The binder covers a patch of the ferric uptake regulation protein from Burkholderiaceae made of short helical stretches and the loops between them, where nonpolar side chains lie among charged ones. Every structure and outcome here is a computational prediction, and none comes from an assay.

Target sequence: MKAIYSELKRAQMRPTAARVAVLKLFHDEPAAHYTVDQVFQALSGEMNYSLSSIYRALANLQEASLIVGSSVGSAKLVYELNRGEQHIHLVCTRCETIRDLHDPEFERQQARLAAAHDFHYQAYRHVLFGVCADCEPAPNAALH

Starting binder, 83 residues: MPERFSEESLEFMKAIVETLRDHGADEETVRRLERMIDENALLALRAVREEVERSDIPPEAKRELRLDMRYIERSEARRAAAQ

The binder's helix 1 lies along the target's Y5 and R14 to A17. Its helix 4 meets the target's T16, A17 and V20, the stretch from E46 to Y49, and S53 and R56. All mutations are in the binder, and each design is compared with the reference, the best design so far.

## Design 1

Does E8->W + D22->N + E64->W improve complementarity with the target? No, predicted binding worsens, and the binder has no reliable placement. In the reference, binder E8 rests against target Y5, D22 forms a salt bridge with target R14, and E64 bonds to target S53 and R56. Neutral replacements cannot keep those salt bridges, a likely cost. The starting design stays.

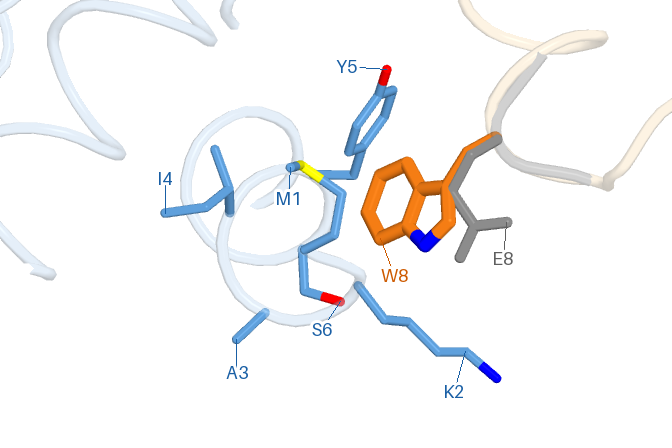
E8->W near target K2 and Y5, overlaid on the reference pose, with the old side chain gray, the new one orange and target residues blue. Each close-up shows one of several predicted models, with close polar atoms joined by dashes; some don't hold up in repeat predictions, and the text doesn't count them.

## Design 2

Tighter or looser binding after E8->D + R70->E? Tighter, by prediction. The shorter D8 in helix 1 still touches target Y5, and E70 in helix 4 touches target M47 as the arginine did. The contacts do not explain the gain, though a more negative binder may suit a patch bearing arginines. Both mutations enter the reference.

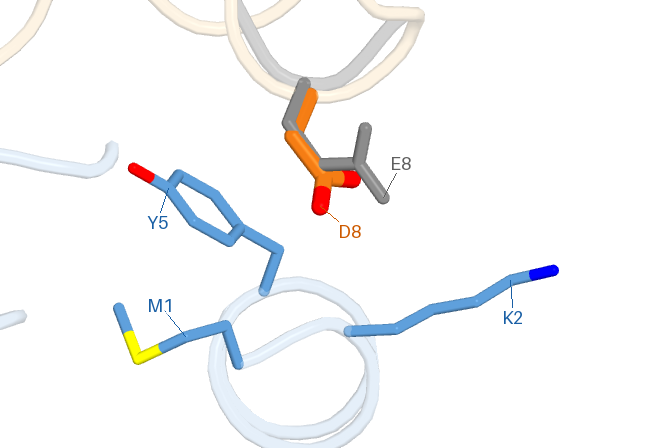
E8->D beside target M1, K2 and Y5.

## Design 3

Would ordering E70->Y + Y71->F + R74->D give us a better binder? No, a much worse one is predicted, with no dependable pose. All three helix 4 residues touch target M47 in the reference, and Y71 also covers target A17 and V20. Losing the tyrosine hydroxyl, shortening position 74 or putting a ring at 70 could each disturb that fit.

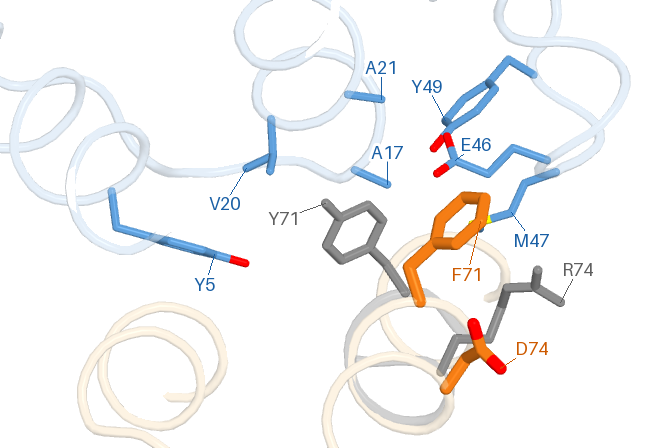
Y71->F + R74->D near target V20, E46 and M47, overlaid on the reference pose.

## Design 4

How is binding affected by E18->D + D38->P + M69->I? Positively, in the model. Binder E18 gives up a salt bridge with target R14, which the shorter D18 only grazes. Positions 38, in helix 2, and 69, in helix 4, have no lasting target contact before or after. The interface leaves the gain unexplained, and all three carry forward.

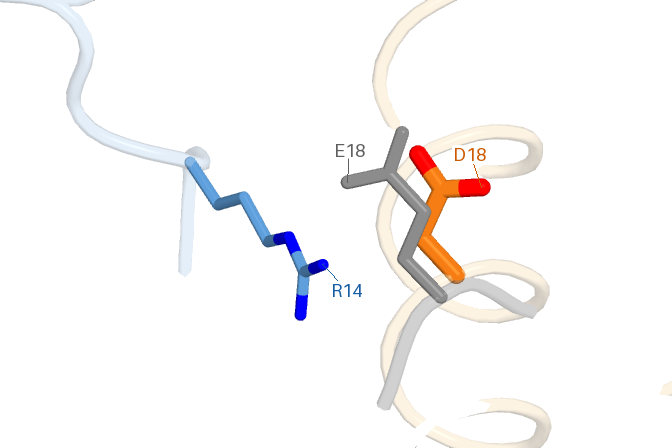
E18->D beside target R14.

## Design 5

In what direction, if any, would F12->R + Y71->A move binding? Sharply downward, the prediction says, with no settled pose. Binder F12 lies against target Y5, P15 and T16, and Y71 against target A17, V20 and M47. Arginine brings charge to a largely nonpolar spot and alanine leaves a gap, so the core of the interface probably suffers.

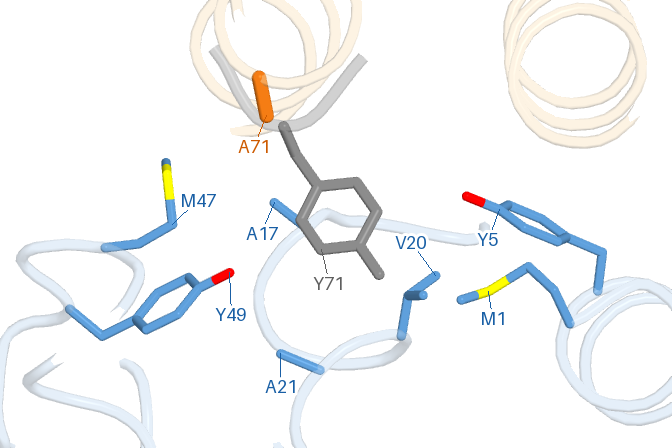
Y71->A near target A17, V20 and M47.

## Design 6

What is the effect of D8->N + F12->L + L67->F? Strongly unfavourable for predicted binding. Binder N8 adds target M1 to its Y5 contact, while L12 keeps target P15 and T16 but loses Y5. F67 keeps target M47 and trades Y49 for N48. Elsewhere, binder E11 gains target Y5, and E64 loses its hydrogen bond to target S53. The new shapes may seat both helices less well.

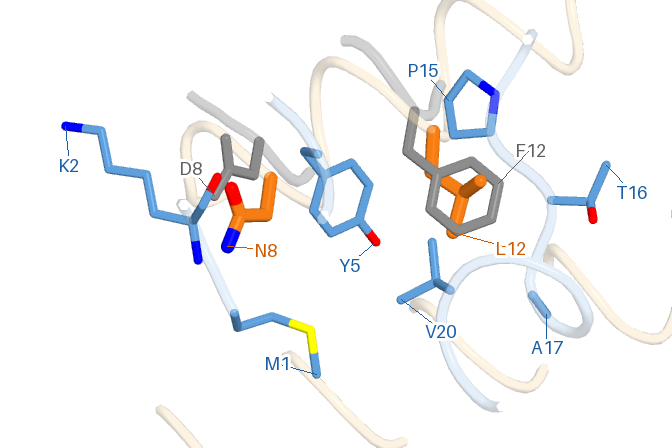
F12->L + D8->N near target M1, Y5, P15 and T16.

## Design 7

Does D8->A + L67->I + E70->V make a better fit with the target? No, computed binding worsens greatly, and the pose is uncertain. In the reference, D8 touches target Y5, L67 target M47 and Y49, and E70 target M47. Two negative charges go, and isoleucine and valine branch close to the backbone, which may suit helix 4 poorly.

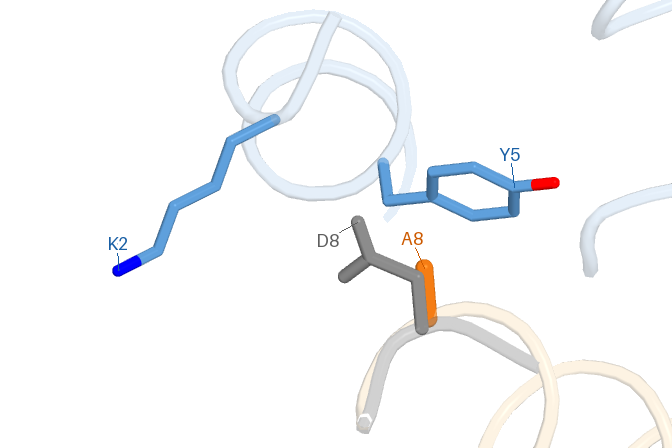
D8->A near target K2 and Y5, overlaid on the reference pose.

## Design 8

Is binding tighter or looser with A15->P + T19->S + E64->R? Far looser, as modelled, with no trustworthy placement. Binder A15 sits against target R14 and P15, and T19 hydrogen-bonds to that arginine. Proline tends to break a helix, while arginine at 64 would face target R56 with a like charge in place of a salt bridge. Either could be enough.

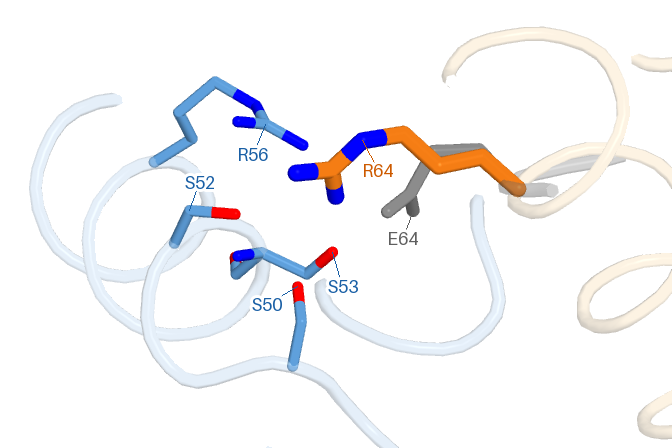
E64->R near target S53 and R56, overlaid on the reference pose.

## Design 9

Would A15->L + Y71->H + R74->K be a better binder to order? No, it is expected to be far worse, and its pose is unresolved. Leucine may crowd target R14 and P15, and histidine offers less nonpolar surface to target A17, V20 and M47. Binder R74 touches target M47 and hydrogen-bonds to the backbone of target E46, which lysine may not reproduce.

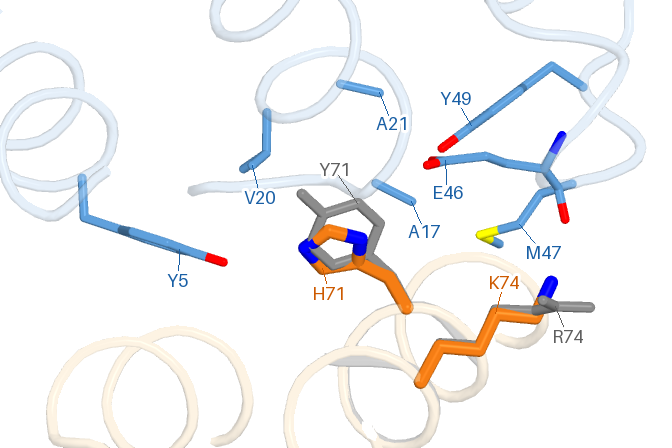
Y71->H + R74->K near target V20, E46 and M47, overlaid on the reference pose.

## Design 10

How does binding respond to D8->L + E64->R + R78->E? Very negatively in the prediction, which finds no reliable pose. Leucine replaces the acid beside target Y5, and binder R78 has no stable contact to lose in this reference. The charge reversal at 64, opposite target R56, recurs from design 8 and is a plausible but unisolated cause.

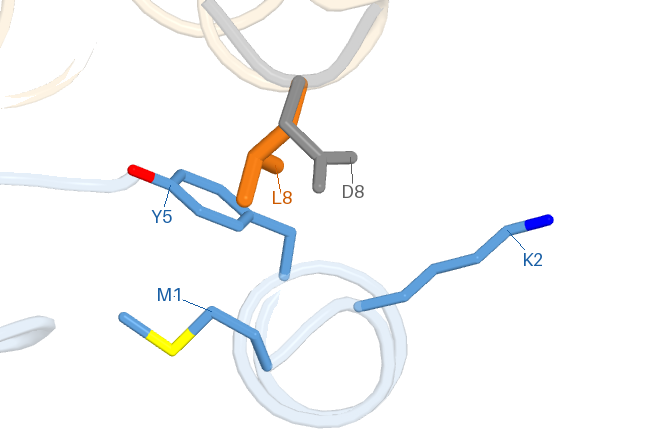
D8->L near target M1, K2 and Y5, overlaid on the reference pose.

## Design 11

Which way would E64->S + L67->Y + Y71->K move binding? Steeply downward, by computation, leaving the placement in doubt. Serine cannot form the salt bridge to target R56, tyrosine adds bulk against target M47 and Y49, and lysine brings charge toward target A17 and V20. Much of helix 4's binding face changes at once, so the blame cannot be divided.

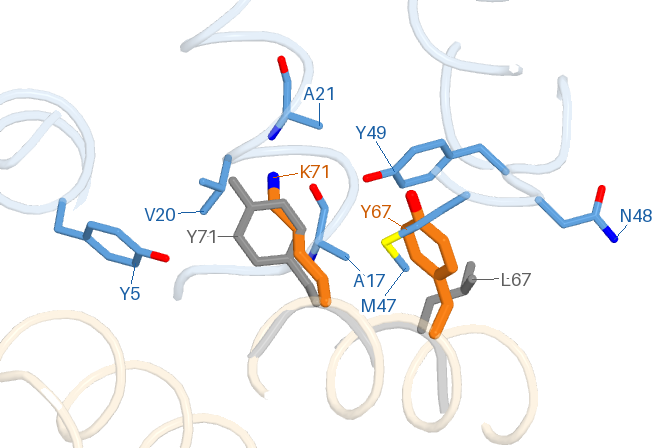
Y71->K + L67->Y near target V20, M47 and Y49, overlaid on the reference pose.

## Design 12

How would you characterise A15->L + E60->H? Highly unfavourable: predicted binding suffers, and no clear pose emerges. Histidine replaces an acid that pairs with target R56 from helix 4. Leucine again replaces the alanine against target R14 and P15, suggesting limited room there, although the lost salt bridge could also account for the result.

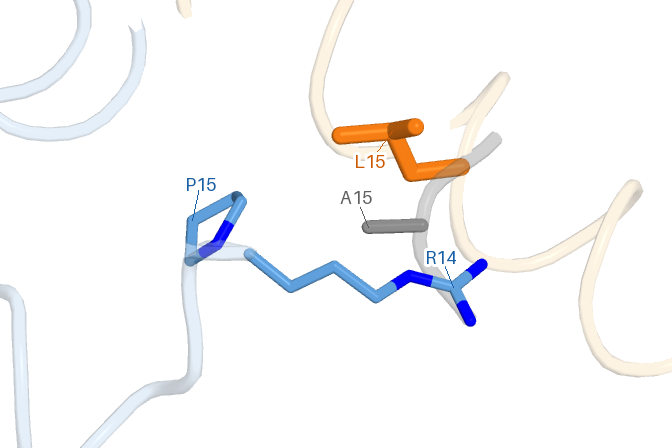
A15->L beside target R14 and P15.

## Design 13

Does F12->W + R78->A improve complementarity at the interface? No, modelled binding worsens. Yet binder W12 keeps target Y5, P15 and T16, adds A17 and V20, and hydrogen-bonds to the backbone of target P15. Position 78 has no persistent contact in either form. The contacts do not explain the loss; the larger ring may be strained, or R78 may help indirectly.

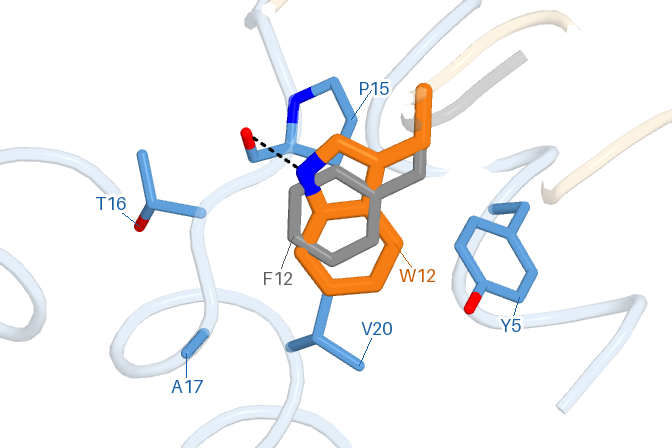
F12->W among target Y5, P15, T16, A17 and V20.

## Design 14

Tighter or looser after E60->D + E64->L + L67->T? Much looser, we predict, with no convincing placement. Both binder glutamates pair with target R56 in the reference; aspartate has less reach, and leucine can bond to neither R56 nor target S53. Threonine also offers target M47 and Y49 less nonpolar surface than leucine does.

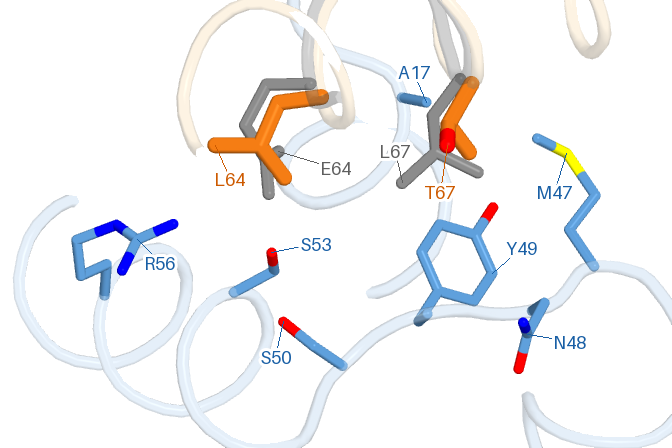
L67->T + E64->L near target M47, Y49, S53 and R56, overlaid on the reference pose.

## Design 15

Would ordering F12->M + S75->E give us a better binder? Yes, a better one is predicted. Binder M12 keeps target Y5, P15 and T16 and extends to A17 and V20. Tryptophan reaches these too, so any advantage may lie in methionine's slim, flexible chain. Position 75 in helix 4 has no lasting contact before or after, but its new charge could contribute. Both mutations join the reference.

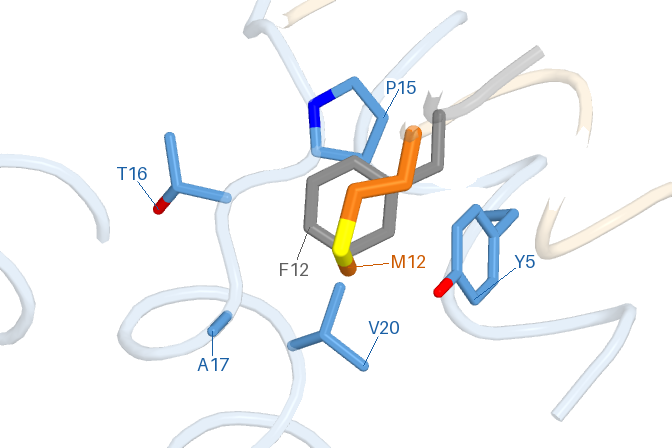
F12->M among target Y5, P15, T16, A17 and V20.

## Design 16

How is binding affected by E11->D + D68->I? Very negatively, the model says, and the pose is unreliable. Binder E11 leans on target Y5, which aspartate may not reach. Binder D68 touches target T16 and hydrogen-bonds to the backbone of target A17. An isoleucine side chain cannot make that bond and may leave a backbone group buried without a partner.

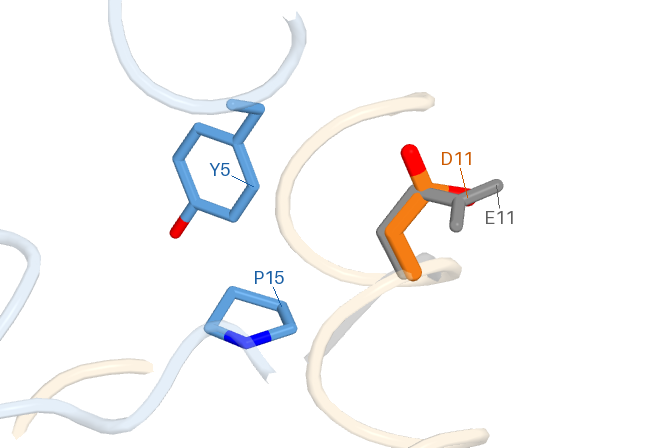
E11->D near target Y5 and P15, overlaid on the reference pose.

## Design 17

In what direction would D18->E + I69->M + E70->N move binding? Far downward, as computed, with no firm placement. Binder D18 only brushes target R14, I69 has no regular contact, and E70 touches target M47. The first two mutations restore residues tolerated earlier, which casts suspicion on N70, though this design does not isolate it.

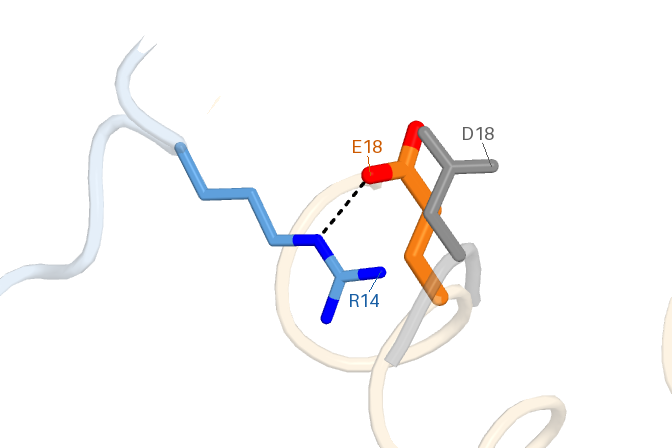
D18->E beside target R14.

## What the target wants

The best is design 15, predicted to bind far better than the start, with a confidently modelled interface. It carries E8->D + F12->M + E18->D + D38->P + M69->I + R70->E + S75->E.

Final binder: MPERFSEDSLEMMKAIVDTLRDHGADEETVRRLERMIPENALLALRAVREEVERSDIPPEAKRELRLDIEYIEREEARRAAAQ

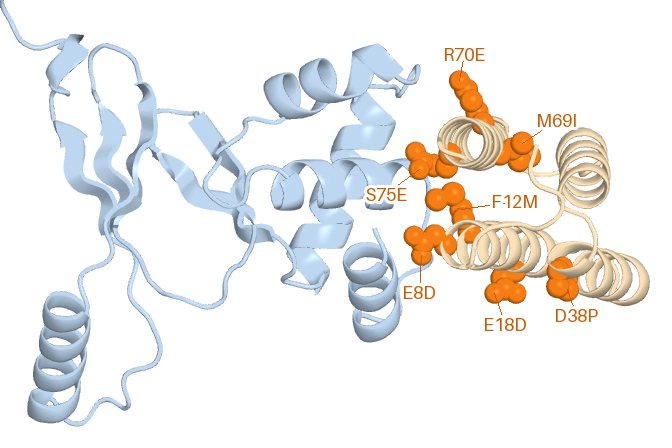
The whole final complex, with the target pale blue, the binder pale orange and side chains that differ from the start as orange spheres.

The predictions favour a nonpolar centre: flexible M12 across target Y5, P15, T16, A17 and V20, small A15 against target R14 and P15, and L67 and Y71 on target M47, with Y71 also covering A17 and V20. At the edge, the binder's acidic D8 and E11 touch target Y5, and E70 touches target M47.

Around this centre they favour matched polar partners. Binder T19 and D22 hold target R14, E64 holds target S53 and R56, and D68 bonds to the backbone of target A17. Binder R63 and R74 bond to the backbones of target N48 and E46, respectively, and R78 pairs with target E46 in the final model.

They argue against positive charge at binder positions 12, 64 and 71, bulk or proline at 15, replacing L67 or Y71, and removing the acids at 64 and 68. Since every design combines mutations, these preferences remain inferences about individual positions.